The starting design is a nanobody modelled against a Streptomyces RelE/ParE family toxin, or one domain of it, from a type II toxin-antitoxin system. All structures and effects on binding here are computed, and none is measured.

Target: MFRLIYDPGVEPLHDQLPPAVSHALTVALDAACQDPIGYTEPRGHADEWNRQIRVDGALAMIFVSYGQKTLAVLEILDLS

Starting nanobody: EVQLVESGGGLVQPGGSLRLSCAASGGTSSTNYWGWFRQAPGKEREFVAAIHTRLEDSAYADSVKGRFTISADNSKNTAYLQMNSLKPEDTAVYYCAKLSRGFGYDWGQGTLVTVSS

Predicted starting complex, target first:
Amino acid sequence: MFRLIYDPGVEPLHDQLPPAVSHALTVALDAACQDPIGYTEPRGHADEWNRQIRVDGALAMIFVSYGQKTLAVLEILDLS
Amino acid sequence: EVQLVESGGGLVQPGGSLRLSCAASGGTSSTNYWGWFRQAPGKEREFVAAIHTRLEDSAYADSVKGRFTISADNSKNTAYLQMNSLKPEDTAVYYCAKLSRGFGYDWGQGTLVTVSS
Repeated sequence: MFRLIYDPGVEPLHDQLPPAVSHALTVALDAACQDPIGYTEPRGHADEWNRQIRVDGALAMIFVSYGQKTLAVLEILDLS
Repeated sequence: EVQLVESGGGLVQPGGSLRLSCAASGGTSSTNYWGWFRQAPGKEREFVAAIHTRLEDSAYADSVKGRFTISADNSKNTAYLQMNSLKPEDTAVYYCAKLSRGFGYDWGQGTLVTVSS
């Protein structure tokens, strides 16, 4: 199971999402920590590291660190 | 409004080395991500390397693994790509990328690397 971190300033972006959107993103991030490839989408080119997570109302940009067994949330876009 | 300026490109013989630099200025980046991409004539832009500076972890495309090394100097707000054992197929315009806003990558103008005899 991968750990989750937010880059500086990103966790408040998650917290500021509308409650339903914020909850959906939390569930999606938890699933991605269980299976990073299975529960993320490619971001541009298909690769193992540059990923994204899309829920209804938000998009999260992810770097997958296999060496540190960590998902880093690099940015969150509020699409609501 | 982060501005990225790549430098260090040029003409080099097969087997040679080059070191690319990417200096960031103007804006504020909240991310620890730097990426390098490249685009050869007539081809789509492709991933080359990335580093997450807080995790100190790097990723490389298979085609460059073992030959290229990405690094960053936070005190200079600069990333580097050391390219060794260069091949003609490495010929491309190299772009650095940074995540500084919620709208995807910020890109530099590119620096041309030509590997030819």

Numbering runs sequentially along each chain. The nanobody's Tyr33, Ala59 and Leu99 cover a hydrophobic strand surface formed by target Met61, Phe63 and Leu74, and its framework Phe47 rests against target Trp49. Around this patch, its Asn32 and His52 hydrogen-bond to target Asp7, Asp57 to target Ser65, and Leu55 lies against target Ile5 and Thr70. Each mutant alters the parent, the best nanobody so far.

## Mutant 1

Q: What follows from arginine 54 to valine, aspartate 57 to histidine and arginine 101 to aspartate?

A: The mutant is expected to be a much weaker binder, with no reliable placement. In the parent, Arg54 hydrogen-bonds to the target's Tyr6 backbone, and Asp57 to its Ser65 and Gly67 backbone. Valine's side chain cannot hydrogen-bond, and Asp101 might repel target Glu75, but no single cause is isolated.

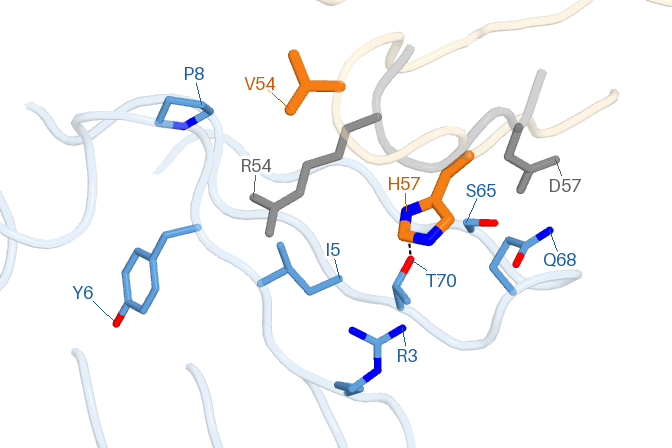
Arginine 54 to valine and aspartate 57 to histidine near target Tyr6 and Ser65, with old side chains gray, new ones orange and target residues blue. These views use one predicted model apiece and draw its polar contacts as dashes; the discussion ignores those that don't recur across predictions.

## Mutant 2

Q: How do threonine 31 to serine and asparagine 32 to serine fare?

A: The modelled interaction gets stronger, making this the parent. Ser31 only grazes target Asp7, while Ser32 keeps the backbone hydrogen bond to it but loses asparagine's other contacts. Arg54 and Phe103 now reach target Pro8 and Leu77, respectively, so smaller side chains may let the loops settle differently.

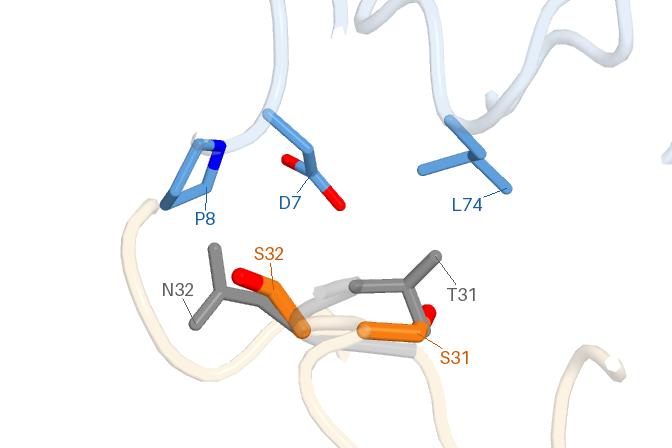
Threonine 31 and asparagine 32, each to serine, beside target Asp7 and Pro8.

## Mutant 3

Q: What about alanine 50 to leucine, leucine 55 to tyrosine and leucine 99 to valine?

A: This comes out far behind in the prediction, without a dependable pose. The parent's Ala50 skims target Phe63, Leu55 fits against target Ile5 and Thr70, and Leu99 against target Met61 and Leu74. Reshaping three hydrophobic contacts together may spoil the fit.

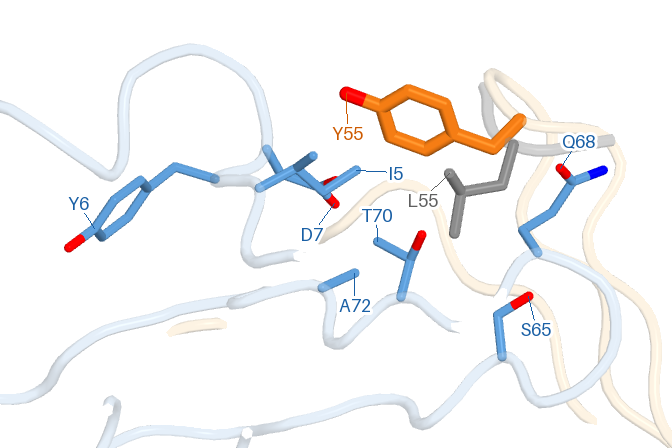
Leucine 55 to tyrosine near target Ile5 and Thr70, with the mutant laid onto the parent's pose.

## Mutant 4

Q: What does tyrosine 33 to lysine do?

A: The modelled interaction gets much weaker, and no convincing complex forms. Tyr33 both hydrogen-bonds to target Asn50 and covers target Phe63 and Leu74. Lysine probably suffers from lacking the flat ring and bringing charge onto a hydrophobic surface.

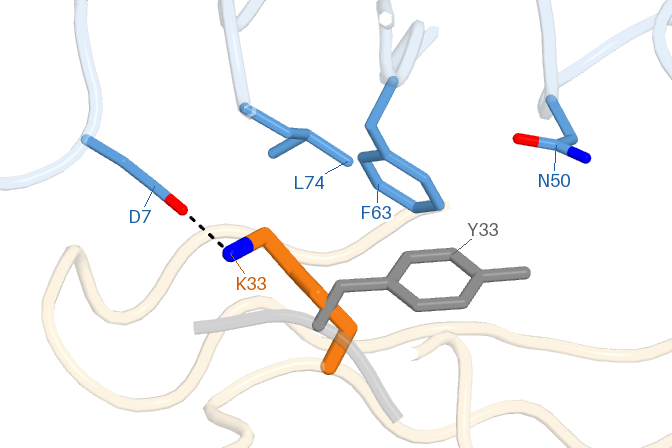
Tyrosine 33 to lysine among target Asn50, Phe63 and Leu74.

## Mutant 5

Q: And leucine 55 to glycine?

A: A much weaker binder is expected, with its placement uncertain. Glycine has no side chain to lay against target Ile5 and Thr70. Its flexibility may also unsettle the backbone that hydrogen-bonds to target Gln68.

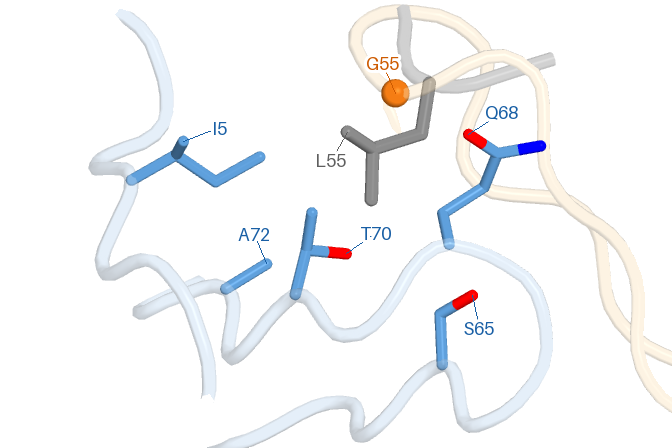
Leucine 55 to glycine near target Ile5, Gln68 and Thr70.

## Mutant 6

Q: How does alanine 50 to valine fare with tyrosine 105 to asparagine?

A: It comes out behind in the prediction, in a different pose. Position 50 trades a faint contact with target Phe63 for faint ones with target Leu59 and Leu77, and position 105 moves from target Arg43 and Asn50 to Asp78. Valine may crowd the original fit, though either mutation could be responsible.

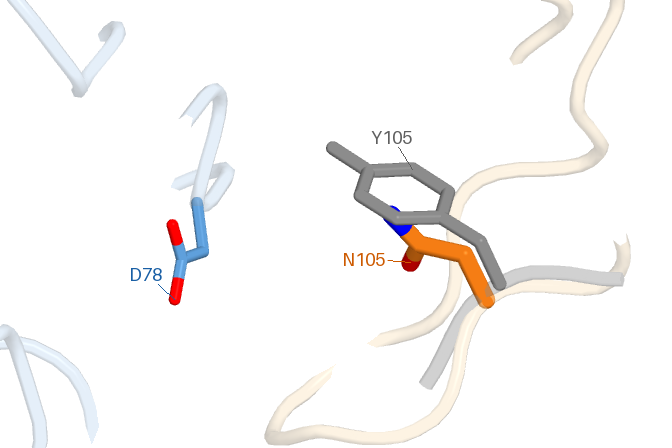
Tyrosine 105 to asparagine near target Asp78, with the parent laid onto the new pose.

## Mutant 7

Q: What happens with tyrosine 105 to valine?

A: This is expected to be a stronger binder and becomes the parent. Val105 only brushes target Arg43 and Met61, so the benefit is probably indirect: Arg101 gains a salt bridge to target Glu75 and a hydrogen bond to the target's Pro8 backbone. Meanwhile, Asp57 loses its bond to target Gly67, and Phe103 leaves target Leu77.

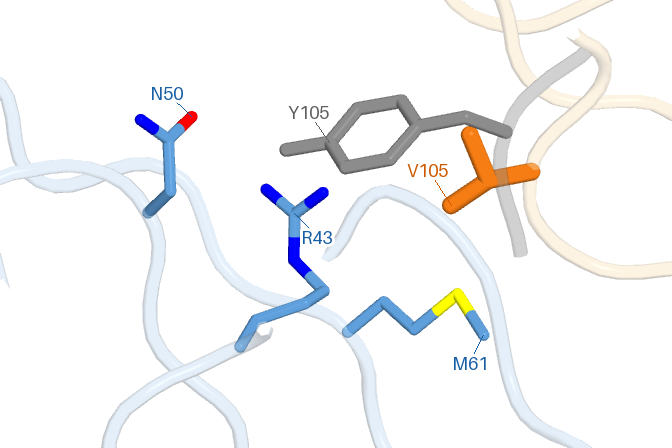
Tyrosine 105 to valine near target Arg43, Asn50 and Met61.

## Mutant 8

Q: What comes of arginine 54 to lysine, glycine 102 to serine and glycine 104 to asparagine?

A: The mutant falls far behind in the prediction and finds no reliable pose. The parent's Arg54 rests on target Pro8, Gly102 hydrogen-bonds through its backbone to target Glu75, and Gly104 grazes target Met61 and Leu77. CDR3 may need glycine's backbone freedom, but the mutations are not separated.

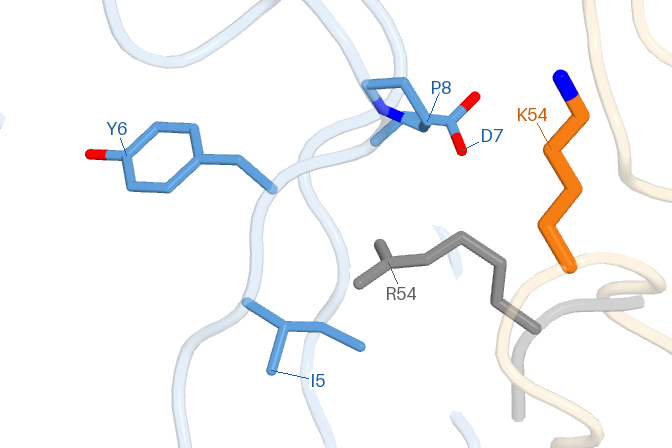
Arginine 54 to lysine beside target Asp7 and Pro8.

## Mutant 9

Q: What is the effect of leucine 99 to proline?

A: The modelled interaction gets stronger, and proline is carried forward. It covers target Met61 and Leu74 as leucine does, and its ring may steady CDR3. Ser30, Ser31 and Asp57 gain hydrogen bonds to the target's Pro8 backbone, Asp7 and Gly67 backbone, respectively, while Arg101 loses its bond to target Pro8.

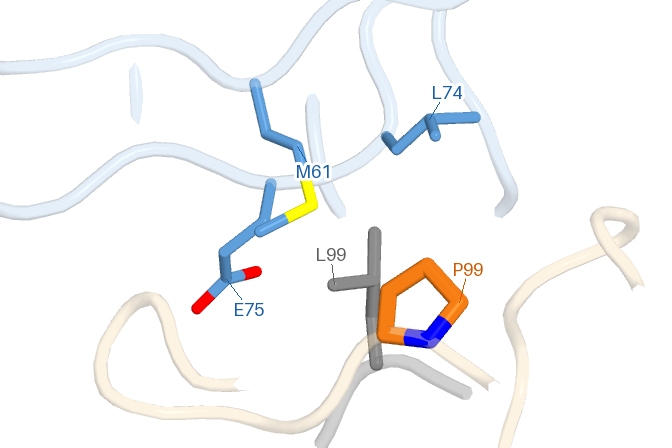
Leucine 99 to proline against target Met61 and Leu74.

## Mutant 10

Q: What if serine 32 to leucine accompanies proline 99 to leucine?

A: The result is expected to be a much weaker binder, lacking a trustworthy pose. Reversing the proline gain probably contributes, yet earlier parents dock with Leu99. Leu32 may therefore also disturb the backbone hydrogen bond to target Asp7.

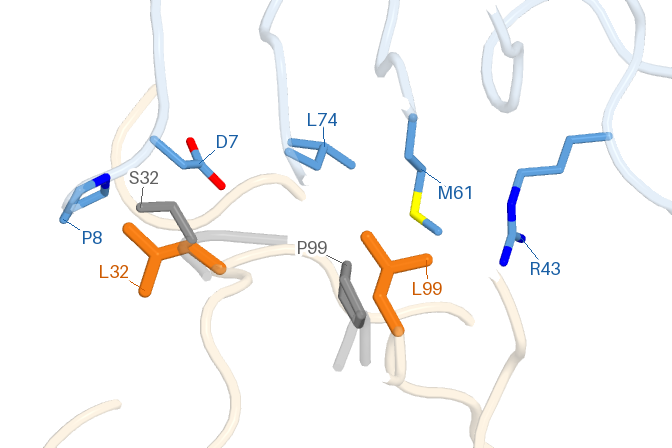
Serine 32 to leucine and proline 99 to leucine near target Asp7, Met61 and Leu74.

## Mutant 11

Q: Does glutamate 56 to glycine matter?

A: The modelled interaction is about the same, and the parent stays. Both residues merely brush target Gln68, so glutamate's side chain seems to contribute little.

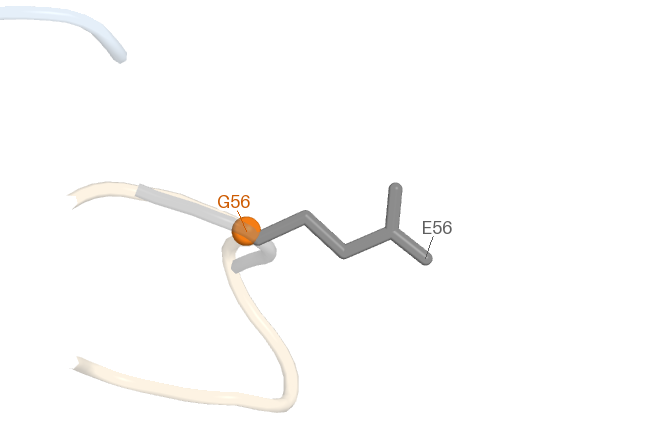
Glutamate 56 to glycine, with no target residue close enough to draw.

## Mutant 12

Q: What about arginine 54 to isoleucine?

A: It comes out level in the prediction and is not kept. Isoleucine rests on target Pro8 as arginine does, suggesting that this contact needs no charge.

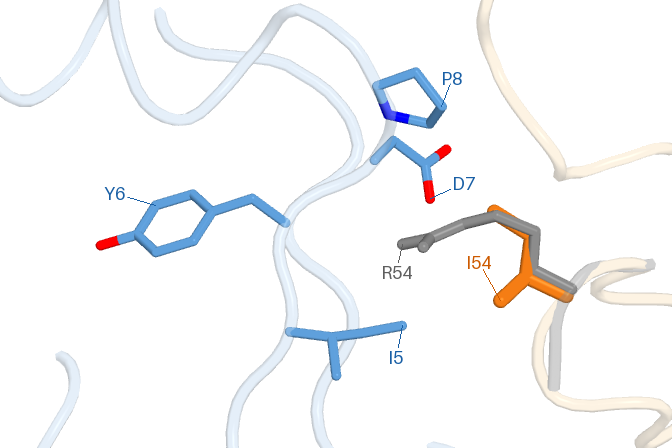
Arginine 54 to isoleucine beside target Pro8.

## Mutant 13

Q: How does serine 30 to asparagine fare?

A: Predicted binding hardly changes, so serine stays. Asn30 still touches target Pro8 but loses the hydrogen bond to its backbone, which appears dispensable.

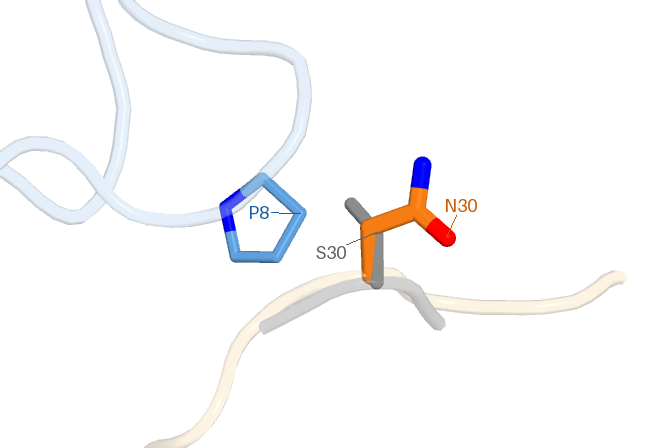
Serine 30 to asparagine beside target Pro8.

## Mutant 14

Q: What follows from arginine 54 to phenylalanine with proline 99 to leucine?

A: The modelled interaction gets much weaker. Phe54 still meets target Pro8, but Leu99 covers target Leu74 without Met61. Ser31, His52 and Asp57 lose, respectively, a hydrogen bond to target Asp7 and close contacts with target Ala72 and Ser65. Losing proline is a plausible cause, though the bulky Phe54 may share the blame.

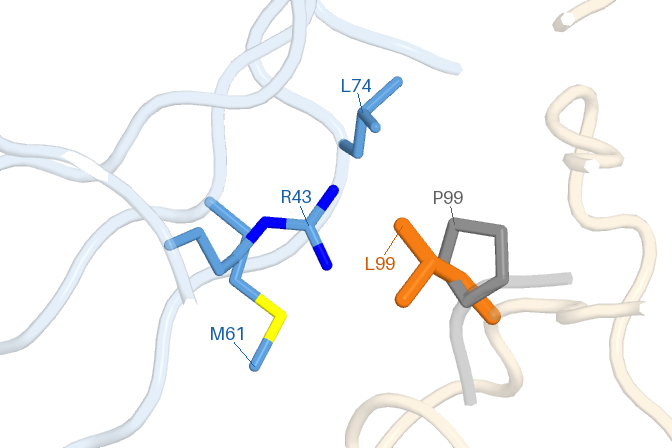
Proline 99 to leucine near target Met61 and Leu74.

## Mutant 15

Q: And serine 30 to phenylalanine?

A: The prediction is roughly a tie, leaving the parent in place. Like asparagine, phenylalanine keeps contact with target Pro8 without the hydrogen bond, suggesting that this position tolerates varied size and polarity.

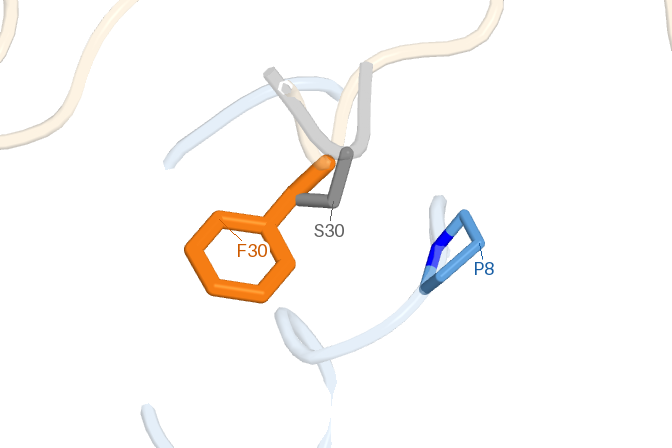
Serine 30 to phenylalanine beside target Pro8.

## Mutant 16

Q: What do serine 32 to tyrosine, glutamate 56 to glycine and valine 105 to tyrosine do together?

A: They come out ahead in the prediction and all carry forward. Tyr32 keeps the backbone hydrogen bond to target Asp7 and adds packing against it and Pro8. Gly56 has no steady contact, and Tyr105 only light ones. Phe103 gains contact with target Glu75, while Arg54 leaves target Pro8 and Leu55 loses its bond to target Gln68. Aromatic rings stack well on proline, making Tyr32 a plausible contributor, but it is not tested alone.

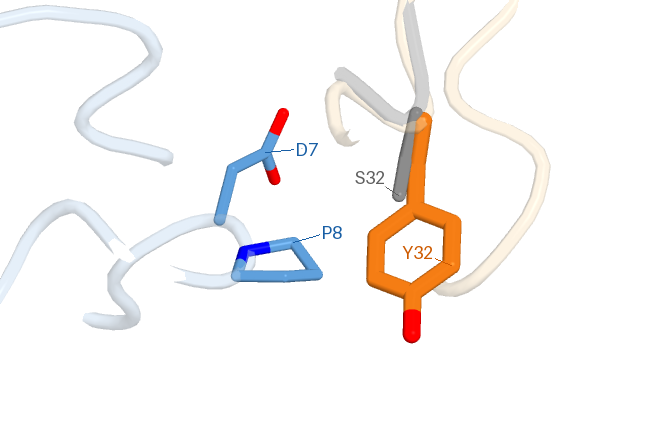
Serine 32 to tyrosine beside target Asp7 and Pro8.

## Mutant 17

Q: What about serine 31 to histidine, aspartate 57 to tyrosine and glycine 104 to proline?

A: This is expected to be a much weaker binder. His31 loses the hydrogen bond to target Asp7, as does the Tyr32 backbone. Tyr57 exchanges bonds to target Ser65 and Gly67 for one to the target's Tyr66 backbone and new packing, including on target Phe63. Pro104 presses against target Arg43. The added contacts apparently cannot offset the disrupted hydrogen bonds.

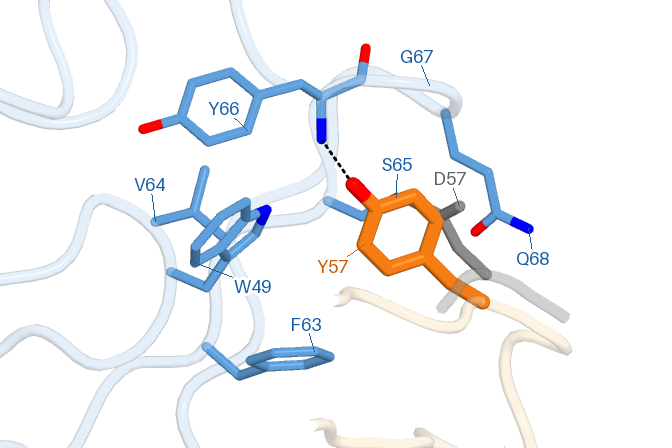
Aspartate 57 to tyrosine near target Phe63, Ser65, Tyr66 and Gly67.

## Mutant 18

Q: What does arginine 101 to lysine do?

A: The modelled interaction is essentially unchanged, and arginine stays. Lysine keeps the positive charge but only grazes target Glu75, so the salt bridge itself seems to add little here.

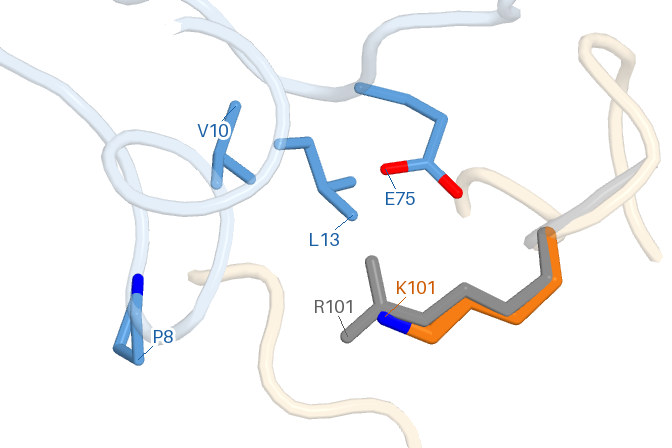
Arginine 101 to lysine near target Glu75.

## What this target wants

Mutant 16 is the best overall and comes out far ahead of the start in the prediction. It carries threonine 31 to serine, asparagine 32 to tyrosine, glutamate 56 to glycine and leucine 99 to proline.

Final nanobody: EVQLVESGGGLVQPGGSLRLSCAASGGTSSSYYWGWFRQAPGKEREFVAAIHTRLGDSAYADSVKGRFTISADNSKNTAYLQMNSLKPEDTAVYYCAKPSRGFGYDWGQGTLVTVSS

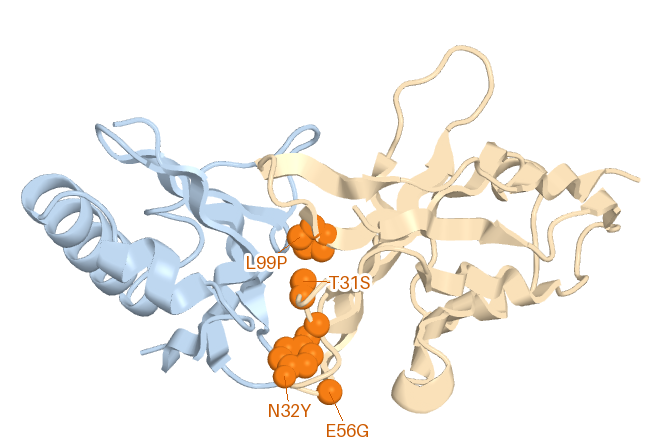
The final complex, with the target pale blue, the nanobody pale orange and side chains that differ from the start as orange spheres.

The predictions favor a close hydrophobic fit: aromatic Tyr33 on target Phe63 and Leu74, compact Pro99 on target Met61 and Leu74, and aliphatic Leu55 on target Ile5 and Thr70. The nanobody's Phe47 and Phe103 extend this cover, though neither is varied.

Around that core, the favored design offers hydrogen bonds to target Asp7 from Ser31, His52 and the Tyr32 backbone, and to target Ser65 and Gly67 from the short, polar Asp57. Nanobody positions 30 and 56 look tolerant, 54 accepts isoleucine and 101 accepts lysine.

The predictions argue against lysine at 33 and glycine at 55. Less certainly, because these come only in combinations, they disfavor enlarging the nanobody's Ala50, replacing Asp57 or the CDR3 glycines, and returning Pro99 to leucine.